# Substitutions in a minibinder against an eL8/eL30/eS12/Gadd45 domain protein

The target is a ribosomal protein eL8/eL30/eS12/Gadd45 domain-containing protein from the TACK group.

Target sequence: MYIWRWVNITDIKKIESNLPIIYKTGKVLIGFNNVKWALSNEQDKIKAILLARNIPEEHEEEIMKLVKSINREIPVIKLTKTNIEIGDLCGRPHSISTLVIYDIGSAPISEDIFYG

Starting binder sequence: DRYVDPDEEGEVSAAWDGLEEAAARGDFRLFVERSRLVVDPARPMSPATRRFLARQIERVERAFARAARQ

Modelled complex:
């Protein structure tokens, strides 16, 4: 069953502030093609999908279409940060428009944050 | 400047991990070998992504050159 939840701005900001720890200590795949692959092949392991504020519209639409086709609630969260800013948060020199989180690692947050 | 094609972000990230590993070890020969594979002209990639990788490789090569002079 597909369920959208409204994640408030405070929780979005908390996710963003923890993204450096999540990326460093957790398990994350970067990029549109890896997110699609994860939705097709490892949907049971997905904790959340994060989208940059400026993700290409066609990429966002395709991700949402795939998520809607799945019989499992998968949180998809549109961040307030741009692709460049997300790259910076992850300690990467390149832009990141989307990523999938399998494990939040040592981040001091609850995975329930992705559900609002 | 730091932009890469959204369709290629995962591939760029993986490629850069290999280059950063060589750089962190201070292994210039390994860095050059891996760089050639990453930006191989036969490898399909967008101009924006190729430009990004070329700039990052050049930056690291200059850092190696500076270290060698000391």
């Amino acid at each position: 069953m597909y369920i959208w939840r409204w994640v408030n701005i405070t929780d979005i900001k908390k996710i963003e502030s923890n993204l450096p720890i999540i990326y460093k200590t957790g398990k994350v795949l970067i990029g549109f093609n890896n997110v699609k692959w994860a939705l097709s092949n490892e949907q049971d392991k997905i904790k959340a999908i994060l989208l940059a504020r400026n993700i290409p519209e066609e990429h966002e639409e395709e991700i949402m279409k795939l998520v809607k086709s799945i019989n499992r609630e998968i949180p998809v969260i549109k961040l307030t940060k741009t692709n460049i800013e997300i790259g910076d948060l992850c300690g990467r020199p390149h832009s990141i428009s989307t990523l999938v989180i399998y494990d939040i690692g040592s981040a001091p947050i609850s995975e329930d944050i992705f559900y609002g | 400047d730091r932009y890469v094609d959204p369709d290629e972000e995962g591939e760029v990230s993986a490629a850069w991990d290999g280059l950063e590993e060589a750089a962190a070890r201070g292994d210039f020969r390994l860095f050059v070998e891996r760089s050639r594979l990453v930006v191989d002209p036969a490898r399909p990639m967008s101009p924006a992504t190729r430009r990004f990788l070329a700039r990052q490789i050049e930056r690291v090569e200059r850092a190696f050159a500076r270290a060698a002079r000391q």

All structures and binding outcomes described here are computed, not measured.

## The N-terminal loop and the helical face

Between the starting design and its A14E/F28Y variant, neither is predicted to be the better binder. Neither position holds a lasting contact with the target, before or after substitution. The starting design remains the current lead.

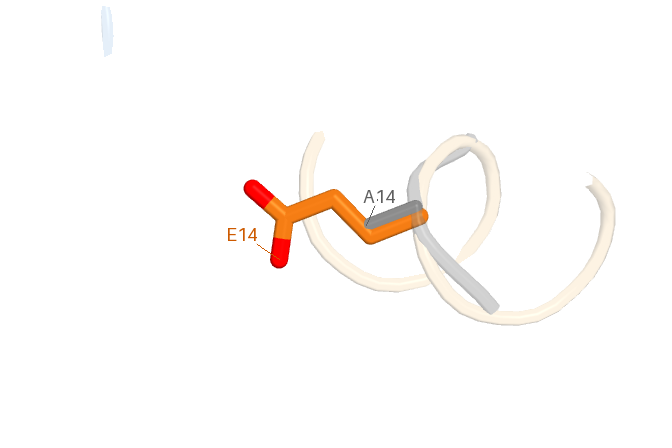
Binder substitution A14E, with no target residue near enough to draw; close-ups show old side chains in gray, new ones in orange and target residues in blue. Only one of the repeated predictions is pictured each time, with dashes for its possible hydrogen bonds; the text goes by what most predictions agree on, which may be fewer bonds.

Y3L with E9K strongly disfavors predicted binding. Binder Tyr3 only grazes the target, but binder Glu9 rests against target Ile96 and Ser97, hydrogen bonding to the serine's backbone and side chain. Lysine's amine cannot accept such bonds, which may explain why the variant has no reliable placement.

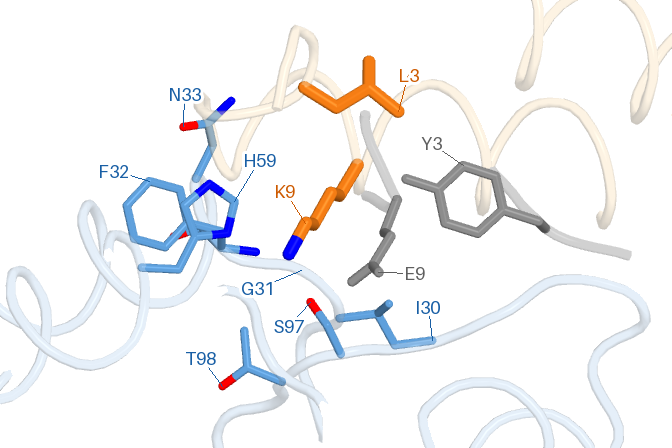
E9K and Y3L, overlaid on the current lead's pose near target Ile30 to Asn33, His59, Ser97 and Thr98.

The model suggests that D17E with F52Q greatly hinders recognition of the target. In the current lead, Asp17 forms a salt bridge with target Arg92, and binder Phe52 lies against target Pro93 and His94. The variant cannot be placed with confidence; the longer acid, the lost aromatic ring or both could be responsible.

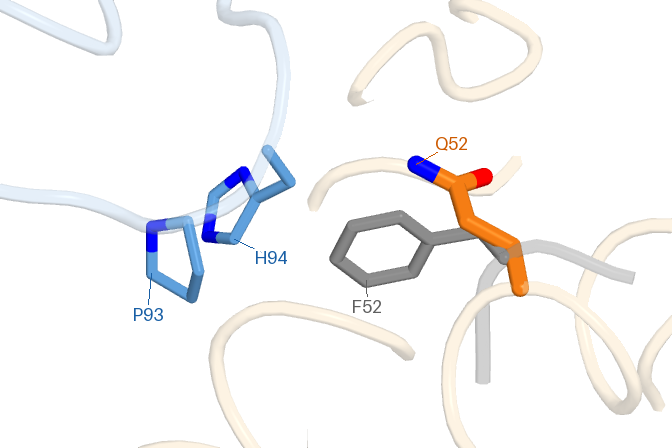
F52Q beside target Pro93 and His94.

For E9R with E20D, the computed verdict is strongly unfavorable. No dependable complex emerges. Binder Glu20 only brushes target Arg92, so suspicion falls on position 9, where a hydrogen-bond acceptor again gives way to a long, positive donor.

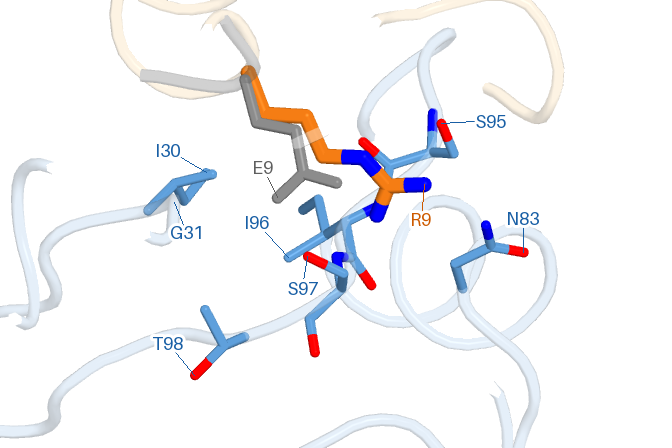
E9R, overlaid on the current lead's pose near target Ile30, Gly31, Asn83 and Ser95 to Thr98.

The S13G/F52Q variant is predicted to bind far less tightly than the current lead. Its placement is uncertain. Glycine lacks the hydroxyl that binder Ser13 offers target Arg92 and tends to loosen helices. Both F52Q variants fare badly, suggesting that the ring matters, though neither isolates it.

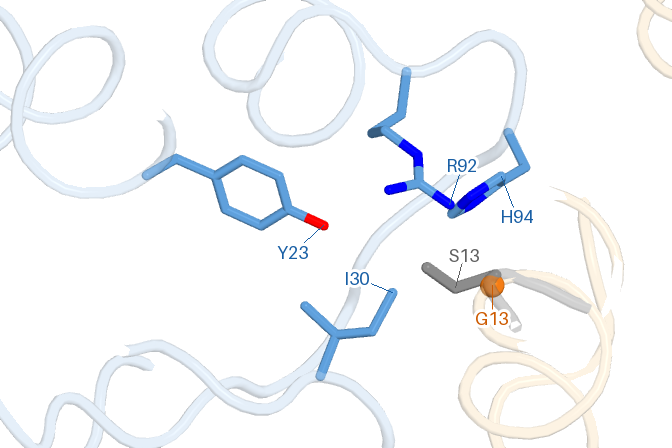
S13G among target Tyr23, Ile30, Arg92 and His94.

## Around target Arg92 and the binder's periphery

Between the current lead and the W16Y/P41Q variant, the better predicted binder is the variant. Binder Trp16 leans on target Pro93, whereas Tyr16 meets both Pro93 and Arg92; binder position 41 has no stable contact in either design. A smaller, hydroxyl-bearing ring may suit this partly polar surface, but the two effects cannot be separated. Both substitutions are carried forward.

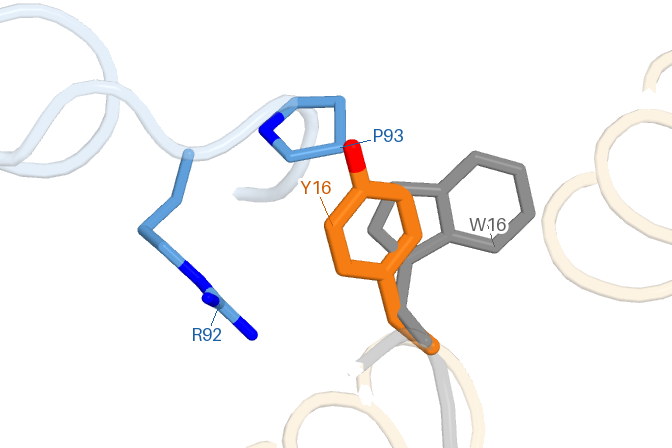
W16Y beside target Arg92 and Pro93.

E8D with A14E disfavors modelled binding. Neither binder position engages the target consistently in either design, so the contacts do not explain the loss.

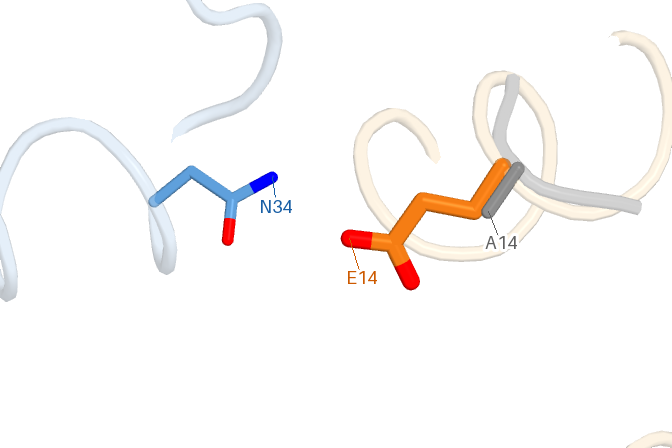
A14E near target Asn34.

The model suggests that S13D with P44S leaves recognition about unchanged. Binder Asp13 trades serine's hydrogen bonds to target Arg92 for a salt bridge, sits against target Ile30 and His94, and hydrogen bonds to that histidine. Binder position 44 stays uninvolved. The cost of stripping water from a charge may offset the new contacts, and the current lead stands.

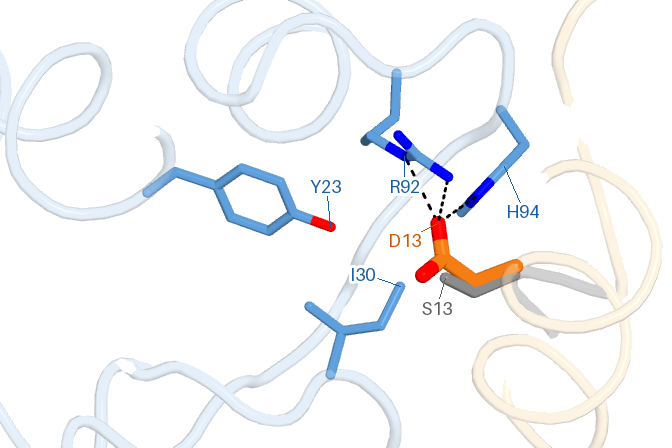
S13D among target Tyr23, Ile30, Arg92 and His94.

For S13D with G18A, the predicted verdict is neutral. Binder Asp13 makes the same contacts, while neither glycine nor alanine at position 18 engages the target. A richer set of interactions again brings no clear gain, and neither substitution is kept.

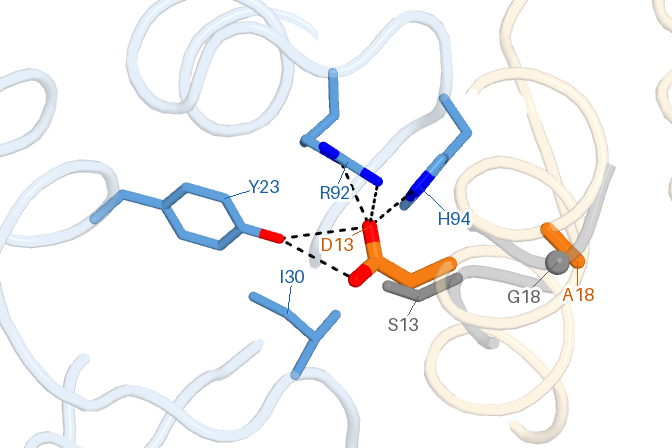
S13D and G18A, with target Tyr23, Ile30, Arg92 and His94.

The V38I/E61R variant is expected to bind more tightly than the current lead. These positions, in the binder's second and third helices, have no persistent target contact before or after. An indirect effect on helix packing or overall charge is possible, but the contacts offer no explanation. Both substitutions join W16Y and P41Q in the current lead.

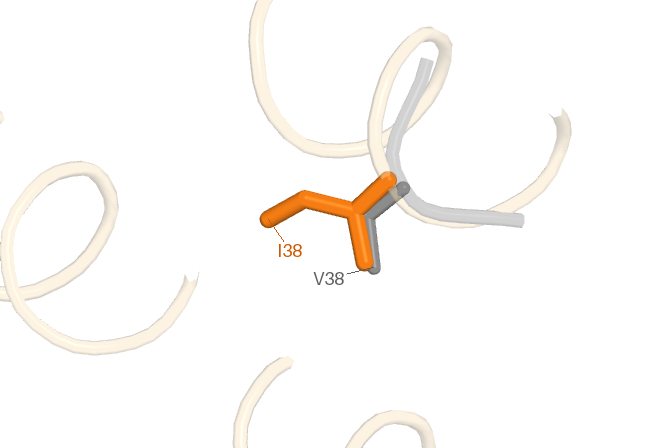
V38I, with no target residue near enough to draw.

## Along target Pro93 to Ser97

Between the current lead and the R2T/E9S variant, the better predicted binder is the current lead, by far. Binder Arg2 forms a salt bridge with target Asp88 and hydrogen bonds to the target backbone at Arg92 and Pro93. Threonine lacks that charge and reach, and binder Ser9 is probably too short to replace glutamate at target Ser97. The variant has no convincing bound arrangement.

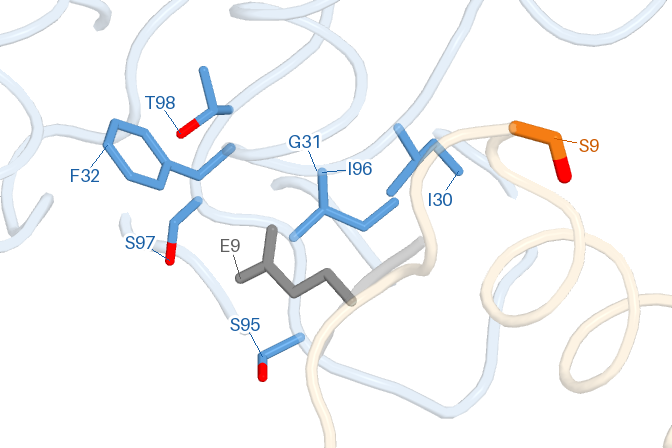
E9S, overlaid on the current lead's pose near target Ile30 to Phe32 and Ser95 to Thr98.

Y3S with V12Y strongly disfavors computed binding. Binder Ser3 still skims the target, and Tyr12 meets target His94 as valine does, but neighboring binder Ser13 loses its hydrogen bonds to target Arg92. The bulkier residue at position 12 may push the helix out of place.

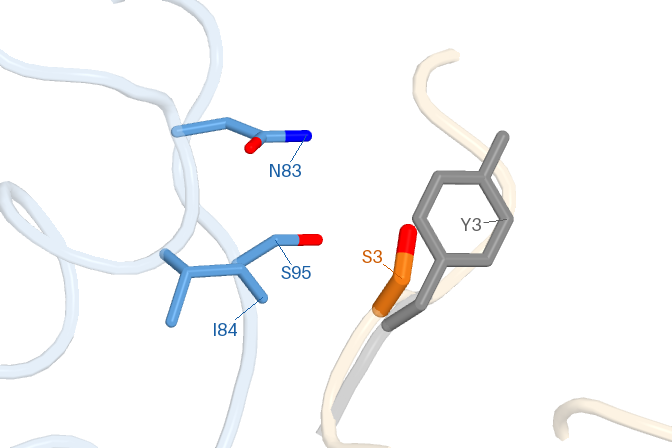
Y3S near target Asn83, Ile84 and Ser95.

The model suggests that E9L with F52H severely hinders recognition. Binder Leu9 has no polar group for target Ser97, and binder His52 offers target Pro93 and His94 a smaller, more polar ring. Either could explain why no trustworthy complex is found.

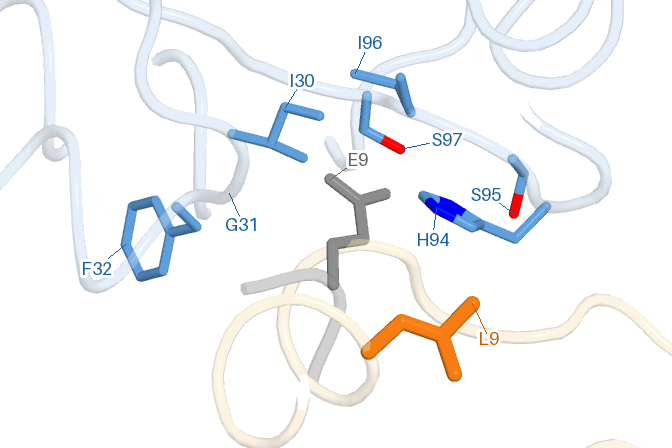
E9L, overlaid on the current lead's pose near target Ile30 to Phe32 and His94 to Ser97.

For Y3E with E8D, the modelled verdict is strongly unfavorable. Binder Asp8, Glu9 and Tyr16 gain contacts with target Asn33, Ser95 and His94, respectively. However, binder Glu3 disengages, and Arg2 loses its salt bridge to target Asp88, its contact with Pro93 and its backbone pairing with Ser95. The gains apparently cannot replace this N-terminal anchor.

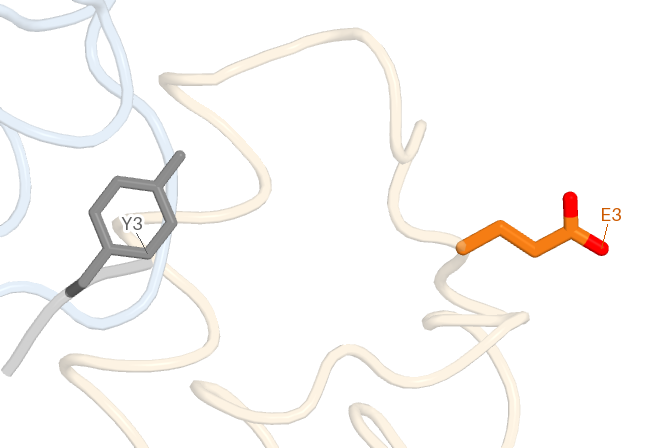
Y3E, with the old binder overlaid on the new pose and no target residue near enough to draw.

The R2N/D7Q variant is predicted to bind less tightly than the current lead. Binder Asn2 and Gln7 preserve the backbone hydrogen bonds to target Ser95 and Asn33. However, the salt bridge to target Asp88 and the bonds to the Arg92 and Pro93 backbone disappear, and Gln7 touches target His59 without hydrogen bonding. These polar losses plausibly account for the decline.

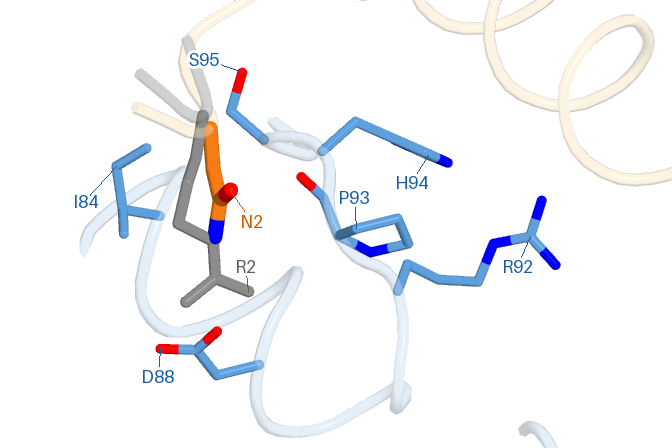
R2N among target Ile84, Asp88 and Arg92 to Ser95.

## The surfaces at target Pro93 and Pro56

Between the current lead and the V4A/Y16N variant, the current lead is predicted to bind far better. Binder Val4 nestles against target His94, and binder Tyr16 against target Arg92 and Pro93. Shrinking both probably removes too much packing surface, and the variant's position is unresolved.

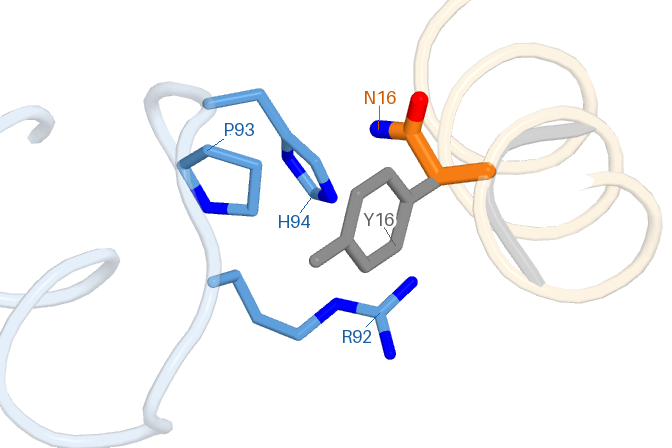
Y16N, overlaid on the current lead's pose near target Arg92, Pro93 and His94.

V12I with Y16W strongly disfavors predicted binding. Binder Ile12 still meets target His94, and binder Trp16 reaches both target Arg92 and Pro93, so no lost contact explains the drop. The result fits a preference for valine at position 12 and tyrosine at 16, without separating them.

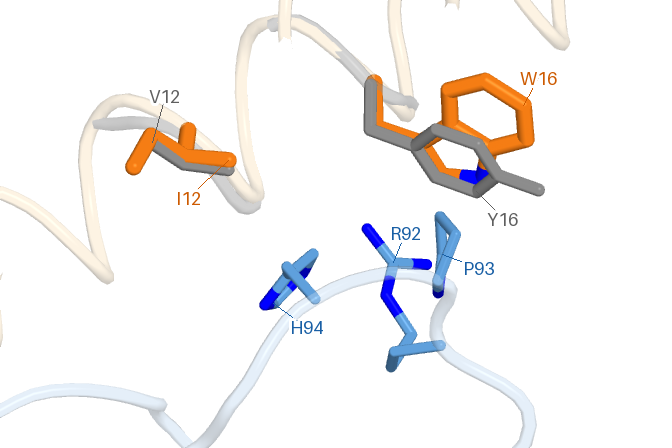
Y16W and V12I beside target Arg92, Pro93 and His94.

The model suggests that R2Y with Y3L hinders recognition. Binder Tyr2 makes main-chain hydrogen bonds with target Pro93 and Ser95, and binder Leu3 settles against target Ile84. Yet target Asp88 loses its salt bridge and now lies near binder Asp1. Exchanging attraction for repulsion probably outweighs the added packing.

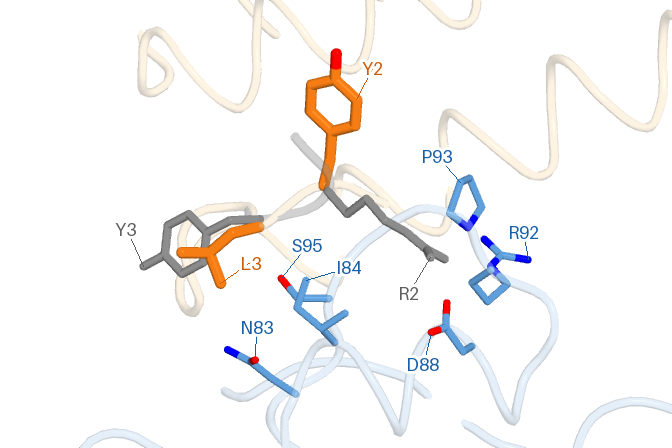
R2Y and Y3L among target Asn83, Ile84, Asp88, Arg92, Pro93 and Ser95.

For P6N with Y16R, the computed verdict is strongly unfavorable. The variant cannot be positioned reliably. Binder Pro6 rests on target Pro56 and may stiffen the binder's loop, while arginine at binder position 16 would replace an aromatic ring with a positive charge beside target Arg92. Either change could be costly.

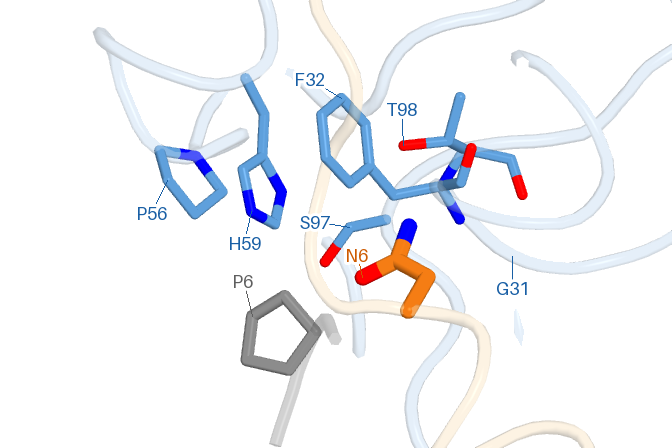
P6N, overlaid on the current lead's pose near target Gly31, Phe32, Pro56, His59, Ser97 and Thr98.

## The whole interface

The best design carries W16Y, V38I, P41Q and E61R. It is predicted to bind far better than the starting design, and its interface is modelled with confidence.

Final binder sequence: DRYVDPDEEGEVSAAYDGLEEAAARGDFRLFVERSRLIVDQARPMSPATRRFLARQIERVRRAFARAARQ

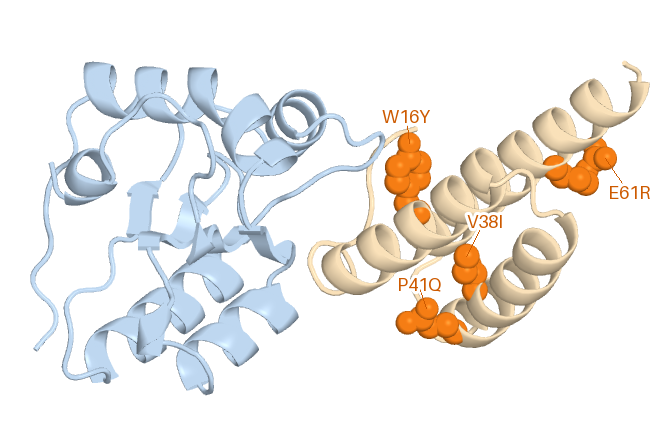
The final complex, with the target in pale blue, the binder in pale orange and side chains that differ from the start as orange spheres.

The predictions favor a binder that grips the target from Arg92 to Ser97, although paired substitutions leave each individual preference an inference. The favored polar anchors are binder Arg2, a long positive side chain for target Asp88; binder Glu9, a hydrogen-bond acceptor for target Ser97; and binder Asp7 and Asp17, short acids for target His59 and Arg92, respectively. Serine and aspartate appear about equally suitable at binder position 13.

For packing, the predictions favor compact binder valines at positions 4 and 12 against target His94, and binder Pro6 against target Pro56. The aromatic rings of binder Tyr16 and Phe52 cover target Pro93 and its neighbors. Binder Gln41, Ile38 and Arg61 accompany predicted gains without a clear interface role.

The predictions argue against replacing binder Arg2 or Glu9, enlarging Val12, or exchanging the rings at positions 16 and 52 for small polar or charged groups. Binder Tyr3 and Glu8 also warrant caution: despite little or no target contact, every variant that alters them is predicted to bind less well.